# Tuning an antibody Fv against a Methanolobus sulfur transfer protein

An arginine rises from a strand of the target, a sulfur transfer protein involved in thiamine biosynthesis from Methanolobus. Beside it lies a hydrophobic patch that runs into a tail ending in two glycines. Every structure and outcome here comes from prediction, and no binding has been measured.

Target sequence: MNVILPNGDIQELAMGPLTVVELLQHLGISLGEVLVSKNKCIIPEDSILENGDNVRIMQVIFGG

Starting Fv: VH: QVQLQESGPGLVKPSETLSLTCAVSGYSISSGYHWGWIRQPPGKGLEWIGSIYRGEYLFYNPSLKSRVTISVDTSKNQFSLKLSSVTAADTAVYYCAGFTLPEWTPHNWGQGTLVTVSS VL: QSVLTQPPSVSAAPGQKVTISCSGSSSTIEISGVSWYQQLPGTAPKLLIYDDNKRASGIPDRFSGSKSGTSATLGITGLQTGDEADYYCGTRDTRDNLVFGGGTKLEIK

Co-folded model of the target and the binder:
């Protein structure tokens, strides 16, 4: 899968299938600090990511 | 048809807080999930200020983020902008917008409201 | 300096065609969809093109968008005097900021 990290780095990862939570754990990223999109759609943390997916991990400010 | 309309004071004193509200009609604000603000200083280009996703997740222009608050009031079908500690550099036309996924494209724009920062 | 670079102005005669360029980088245009906006004098911007080449609802097919590498292009054919406006490109960078080009003034001579 191709992953855009919160710092803006782009990585190709040979991982999947796995959940968003599992990917974030692998990357050392806190769940409460980000939103994740799969193929340009924002998805919940229990969603499945597959090899070949385009993933963006977006740093957010929690509040509203 | 979705319509957005900005409202708020057109004149703000330096160091005070600029406060604007966007009223959304023809569409439930909770259905769209993604709302935000863009500004344009007179005679200049467009600058994204920030947006709020699902009333909960905030995305801010890093150059402004310490001064920006965006919030949603679903009971009034409105969302708002507060920009603190304003200077003359904050004089601009302020647009509210509805952003579409997947690319967060500002598809629906308000008419814009000029806010002048002056003593 | 804008993150996305556009020419300050372009000009053409009625009925001709024009292209407006938008130069970005591997952290903007190459990784995110490009949008184009028309701003008539005294009005809010209007979305013309999104996701590189898709026309917004109600936009005639004489407006087109394309992308190659780190550059995007807005094409306008059959130019009309009502097309005289400022045109902006926009995209999302790798840090999820929405960024715009500096704008291009289209003059119809």

Numbering is sequential along each chain. H: and L: mark the binder's heavy and light chains, and residues without a prefix belong to the target.

In the starting model, CDR-L1 and CDR-L3 gather around that arginine, Arg56. CDR-H2 lies along the tail, making backbone hydrogen bonds with Ile61 and Gly63, while CDR-H3 reaches Lys40, Ile42 and Met58.

## 1. H:P102K/L:S32D

With H:P102K/L:S32D, binding is expected to increase relative to the starting design. L:Ser32 in CDR-L1 hydrogen-bonds to Arg56, and aspartate turns that contact into a salt bridge, a natural match for a guanidinium group. In CDR-H3, H:Pro102 rests against Lys40, whereas the lysine lies against Cys41. L:Ile31 also picks up Ile10. The salt bridge is the most plausible source of the gain, though the substitutions are not separated here. Both are carried forward.

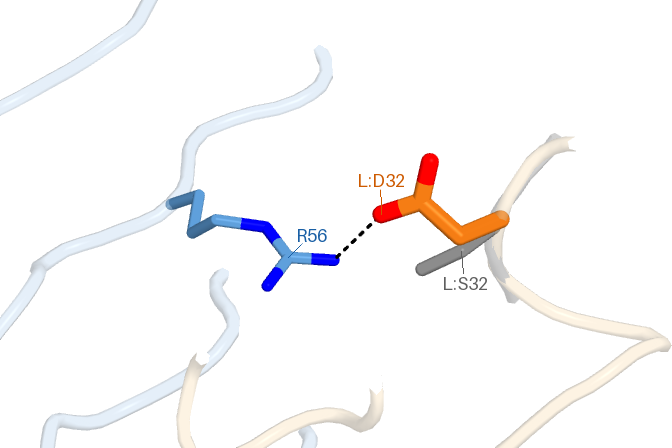
L:S32D beside Arg56, with the old side chain in gray, the new one in orange and the target in blue. These views use one predicted model apiece and draw its polar contacts as dashes; the discussion ignores those that don't recur across predictions.

## 2. H:L58A/L:T28N

When H:L58A/L:T28N is introduced, the complex is predicted to be tighter than with the best design so far. H:Leu58 in CDR-H2 pairs its backbone with that of Ile61 and leans on Ile61 and Gly63. Alanine keeps the hydrogen bond and gives up the packing, so the tail may settle more easily beside a small side chain. Position L:28 in CDR-L1 has no persistent target contact as either residue, but an indirect contribution remains possible. Both substitutions stay.

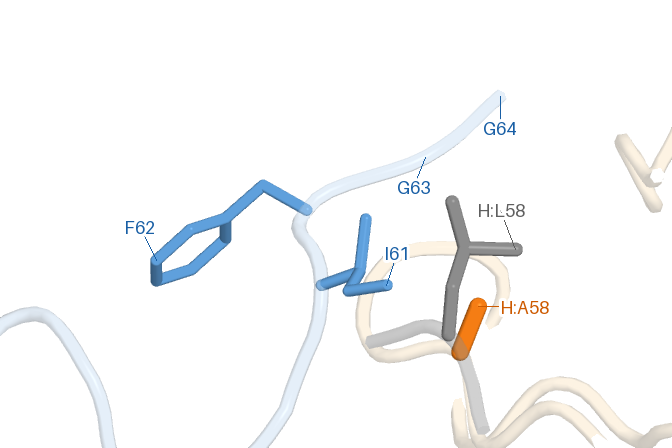
H:L58A alongside Ile61, Phe62, Gly63 and Gly64.

## 3. H:A58T

In the prediction, H:A58T performs worse than the best design so far. Threonine preserves the backbone pairing with Ile61 and adds a further hydrogen bond to that residue's main chain. The extra bond evidently does not pay its way, perhaps because a beta-branched side chain crowds the tail or its hydroxyl must shed water. H:Ala58 is retained.

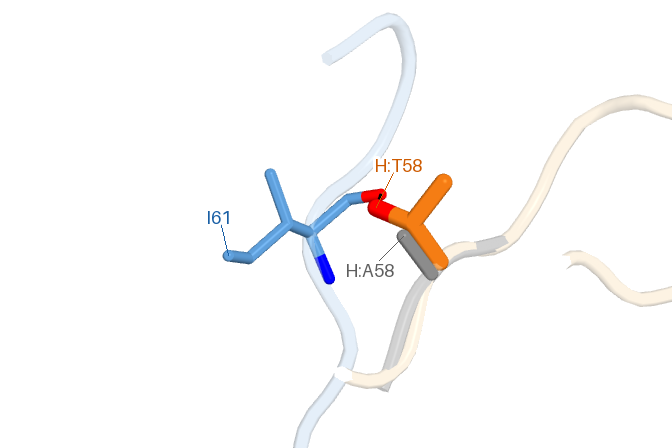
H:A58T next to Ile61.

## 4. H:A58W/H:K102V

For H:A58W/H:K102V, the predicted outcome is a loss of affinity. Tryptophan keeps the backbone bond to Ile61 and spreads over Ile61, Gly63 and Gly64. H:Lys102, which now only grazes Lys40 and Cys41, gives way to a valine resting on Lys40. Meanwhile H:Phe59 loses its contact with Met58. Bulk at H:58 may shift CDR-H2 out of place, although the valine could share responsibility. Neither is kept.

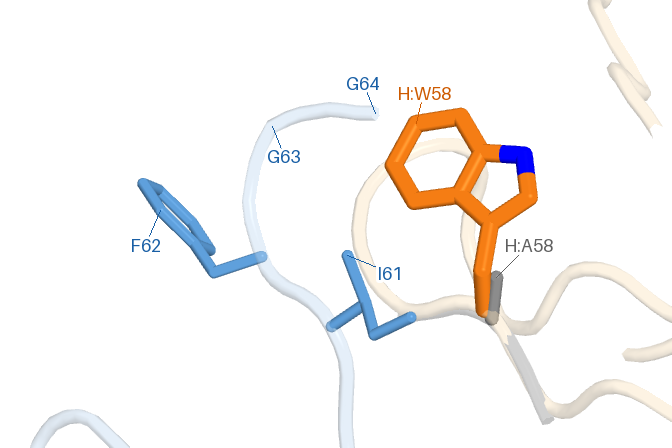
H:A58W with the tail residues Ile61 through Gly64.

## 5. H:I52Y

Put H:I52Y into the binder and predicted affinity falls sharply. H:Ile52 in CDR-H2 makes no lasting contact with the target, while tyrosine reaches Gly63, touching it and hydrogen-bonding to its backbone. These new contacts do not explain the loss. One possibility is that isoleucine supports the loop's shape and the larger ring disturbs it. The isoleucine stays.

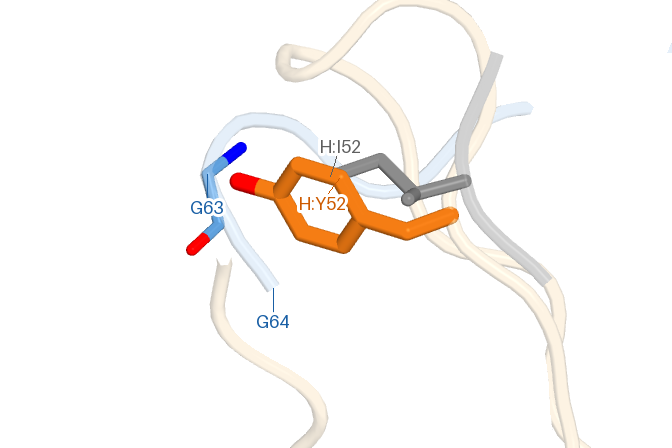
H:I52Y near Gly63 and Gly64.

## 6. H:F59L/L:R95K

With H:F59L/L:R95K, binding is expected to decrease relative to the best design so far. H:Phe59 in CDR-H2 spans Met58 and Val60, but leucine reaches only Val60. In CDR-L3, L:Arg95 lies against Asn7 and hydrogen-bonds to its backbone; lysine keeps the contact without the bond. Each conservative change gives something up, and either could account for the result. Both are discarded.

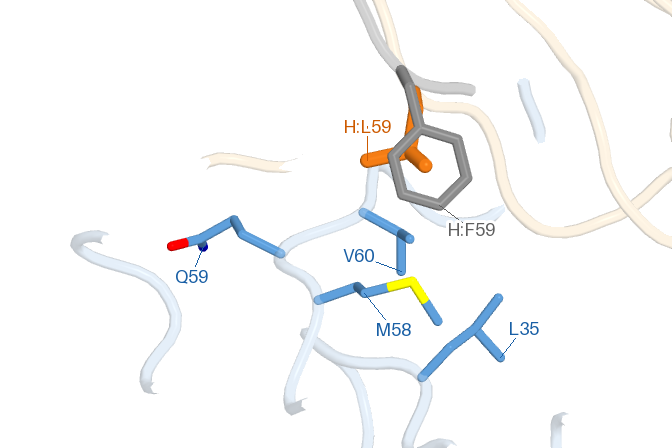
H:F59L among Leu35, Met58, Gln59 and Val60.

## 7. H:Y57L/L:D96N

Introducing H:Y57L/L:D96N gives a weaker predicted complex. Leucine touches the same Leu35, Val60 and Phe62 as H:Tyr57 in CDR-H2, though without a broad aromatic face. In CDR-L3, asparagine keeps L:Asp96's contact with Met58 but reduces its salt bridge with Arg56 to a neutral hydrogen bond. The lost charge is the clearer chemical cost, yet poorer hydrophobic fit may contribute too. The variant is set aside.

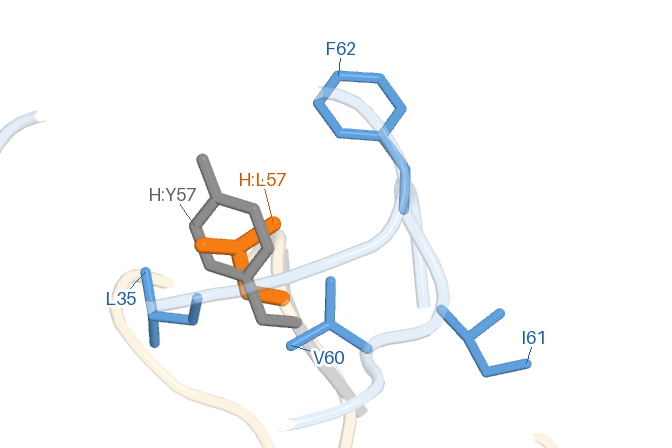
H:Y57L facing Leu35, Val60, Ile61 and Phe62.

## 8. H:F99I

H:F99I is computed to perform better than the best design so far. Neither residue at this position near the base of CDR-H3 makes a sustained contact with the target, so the contacts offer no explanation. A smaller, branched side chain may seat the loop more favorably. H:Ile99 is carried forward.

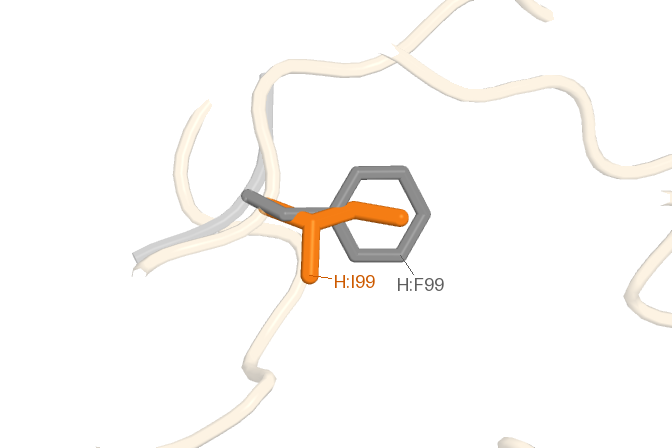
H:F99I, with no target residue close enough to be drawn.

## 9. H:L101I

For H:L101I, the prediction is essentially no change in affinity. H:Leu101 in CDR-H3 has no consistent target contact at this stage, whereas isoleucine meets Ile42. The two isomers are similar in size and hydrophobicity, and the added contact appears to be worth little. The best design so far keeps leucine.

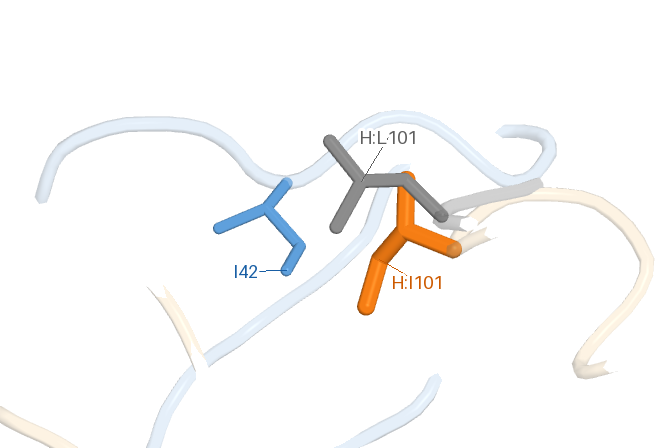
H:L101I beside Ile42.

## 10. H:Y57F/L:R92E

When H:Y57F/L:R92E goes into the binder, predicted affinity drops steeply. Phenylalanine lacks the tyrosine hydroxyl but retains the contacts with Leu35, Val60 and Phe62. L:Arg92 in CDR-L3 lies against Arg56 despite their like charges, and glutamate replaces that arrangement with a salt bridge.

On paper this looks attractive. However, arginines can stack, and L:Arg92 may help organize a pocket already supplied with negative charge by L:Asp32 and L:Asp96. A role for the missing hydroxyl cannot be excluded. Neither substitution is adopted.

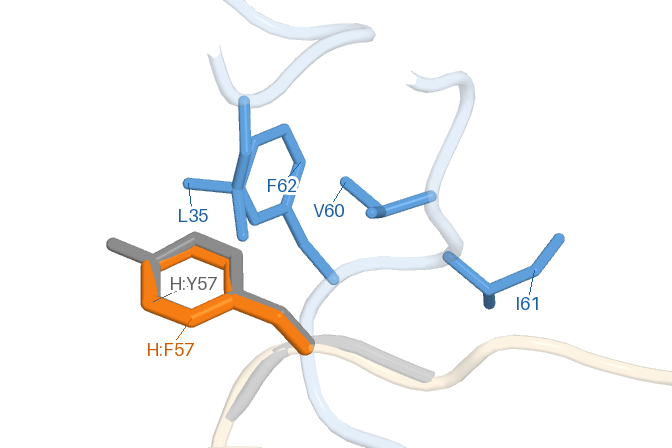
H:Y57F against Leu35, Val60, Ile61 and Phe62.

## 11. H:Y53I/H:A58E

With H:Y53I/H:A58E, binding is expected to fall below that of the best design so far. H:Tyr53 in CDR-H2 covers Leu35 and Ile42; isoleucine holds only Ile42, which H:Arg54 now also touches. Glutamate at H:58 keeps the backbone bond but lies on Ile61 and Gly63, where alanine by now touches Gly64. H:Tyr60 loses both its packing and its hydrogen bond with Gly64. Reduced hydrophobic coverage and a displaced tail are both plausible causes, and the pair is dropped.

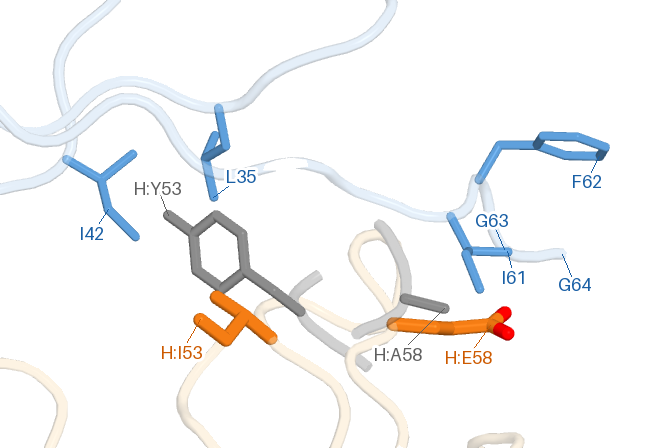
H:A58E and H:Y53I with Leu35, Ile42 and the tail from Ile61 to Gly64.

## 12. H:H34L/H:E103D

When H:H34L/H:E103D is introduced, the modelled complex is tighter. Position H:34 in CDR-H1 stays clear of the target as either residue. H:Glu103 in CDR-H3 no longer holds its initial salt bridge with Lys40, and aspartate makes no stable contact either. The visible change is that H:Leu101 now meets Ile42, which hints at a repositioned CDR-H3, although a similar contact brought no gain in variant 9. Both substitutions are carried forward, their separate contributions unknown.

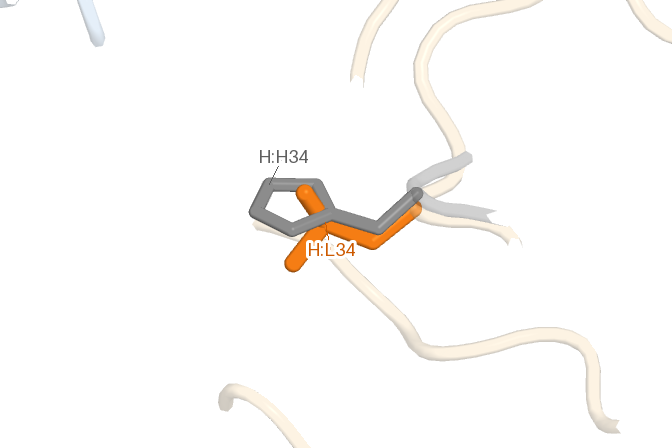
H:H34L, with no target residue near enough to show.

## 13. H:R54Q/H:T100D

H:R54Q/H:T100D is predicted to outperform the best design so far. Neither H:54 in CDR-H2 nor H:100 in CDR-H3 engages the target consistently, before or after, so direct contacts do not account for the gain. Together the changes make the binder more negative, which might suit a site bearing Lys40 and Arg56, or they may adjust the loops. Both are kept.

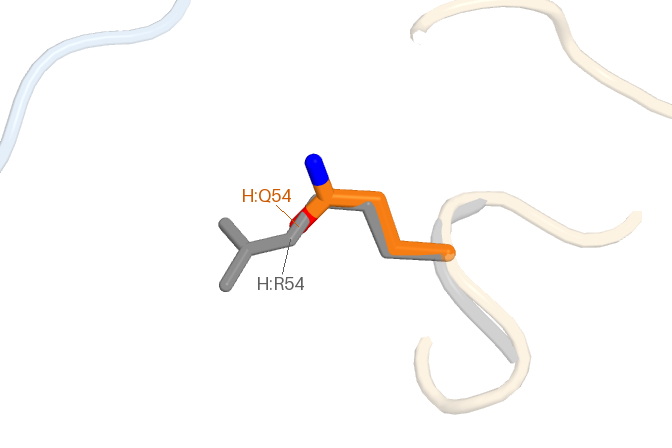
H:R54Q, with no target residue within drawing range.

## 14. H:A58T/L:D32S

For H:A58T/L:D32S, the predicted outcome is a large loss of affinity. Threonine keeps alanine's contacts with Ile61 and Gly64, but serine at L:32 only brushes Arg56, and the salt bridge is gone. Ile10 passes from L:Ile31 to L:Thr94, and H:Glu56 gains a contact with Phe62. Threonine alone cost less in variant 3, albeit in an earlier background, so the deeper loss suggests that L:Asp32 matters. Neither change is retained.

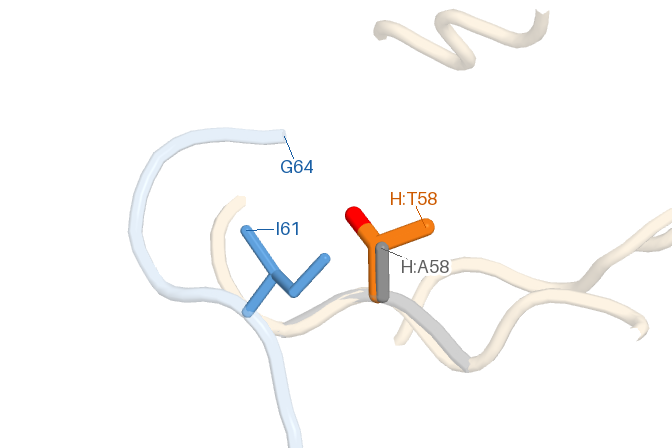
H:A58T beside Ile61 and Gly64.

## 15. H:Y57H/L:R92E

Put H:Y57H/L:R92E into the binder and computed affinity falls a long way. Histidine still meets Leu35, Val60 and Phe62, but offers them a smaller, more polar ring. L:Glu92 again forms a salt bridge with Arg56. L:Asp32 gains one with Lys40, while H:Trp104 loses Met58, suggesting a shifted interface. The glutamate is common to this large loss and that of variant 10, but both also replace H:Tyr57, so the cause remains unresolved. The variant is not kept.

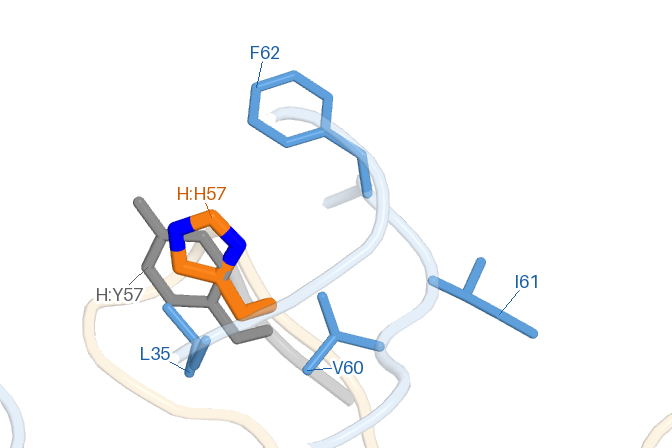
H:Y57H near Leu35, Val60, Ile61 and Phe62.

## 16. H:L101I/L:D96L

With H:L101I/L:D96L, binding is expected to decrease greatly. Isoleucine at H:101 touches Ile42 just as leucine now does. Leucine at L:96 contacts Arg56 and Met58 but cannot form aspartate's salt bridge. H:Phe59 also loses Met58, and L:Ile31 loses Ile10. Since H:L101I was neutral in variant 9, L:D96L is the likely cause: it puts a hydrocarbon against a charged group. Both are rejected.

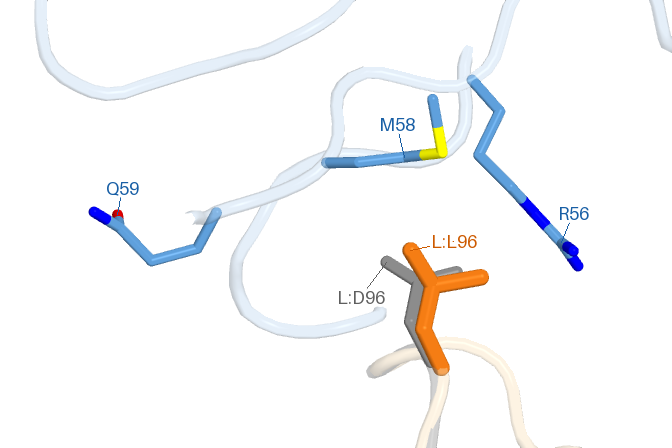
L:D96L beside Arg56, Met58 and Gln59.

## 17. H:Y57I/L:D93Q

When H:Y57I/L:D93Q is introduced, the complex is predicted to be much weaker. Beforehand, H:Tyr57 covers Leu35, Val60 and Phe62, and L:Asp93 in CDR-L3 hydrogen-bonds to Arg56 through its backbone. The variant cannot be placed reliably on the target, so its contacts cannot be interpreted. Losing the ring, changing the shape of CDR-L3, or both could be responsible. Neither substitution is carried forward.

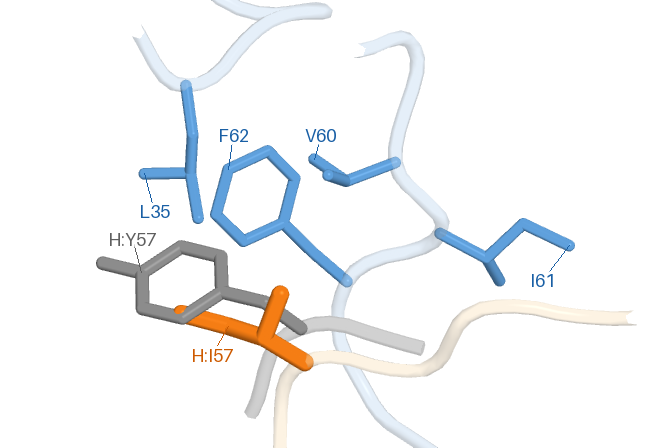
H:Y57I with Leu35, Val60, Ile61 and Phe62.

## The final design

The best design overall is variant 13, which carries H:H34L/H:R54Q/H:L58A/H:F99I/H:T100D/H:P102K/H:E103D and L:T28N/L:S32D. Its predicted binding is far better than that of the starting Fv, and its interface is modelled with confidence.

Final Fv: VH: QVQLQESGPGLVKPSETLSLTCAVSGYSISSGYLWGWIRQPPGKGLEWIGSIYQGEYAFYNPSLKSRVTISVDTSKNQFSLKLSSVTAADTAVYYCAGIDLKDWTPHNWGQGTLVTVSS VL: QSVLTQPPSVSAAPGQKVTISCSGSSSNIEIDGVSWYQQLPGTAPKLLIYDDNKRASGIPDRFSGSKSGTSATLGITGLQTGDEADYYCGTRDTRDNLVFGGGTKLEIK

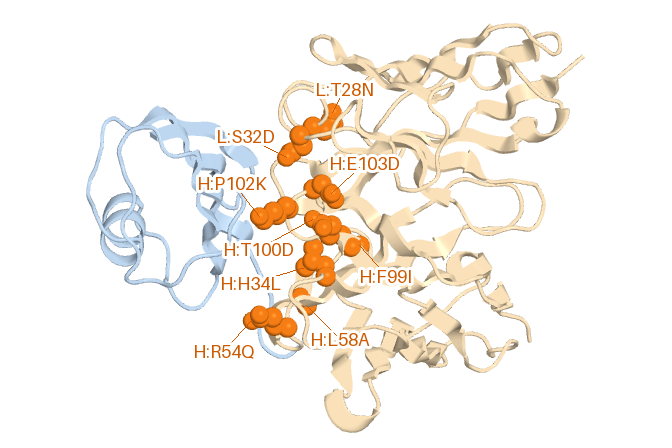
The whole final complex, with the target in pale blue, the binder in pale orange and the side chains that differ from the start as orange spheres.

## What this target wants

Around Arg56, the predictions favor aspartates at L:32 and L:96, supported by the backbone of L:Asp93 and the neighboring L:Arg92. Variants that neutralize either salt-bridging aspartate fare worse, as do those that place glutamate at L:92, though each also carries a heavy-chain substitution.

On the hydrophobic patch, the favored design keeps large aromatic residues: H:Tyr53 on Leu35 and Ile42, H:Tyr57 on Leu35, Val60 and Phe62, H:Phe59 on Met58 and Val60, and H:Trp104 on Met58. Replacements at H:53, H:57 and H:59 appear only in losing pairs, so their individual weights are uncertain. Leucine and isoleucine seem equally acceptable at H:101.

Along the tail, the models favor backbone pairing through H:Glu56 and H:Ala58, with H:Tyr60 holding Ile61 and Gly64. They argue for keeping H:58 small and avoiding tyrosine at H:52, even when a larger residue offers another hydrogen bond. Away from direct contact, they favor isoleucine at H:99 and the paired changes at H:34/H:103 and H:54/H:100, so the positions that support the binding loops deserve attention alongside those that touch the target.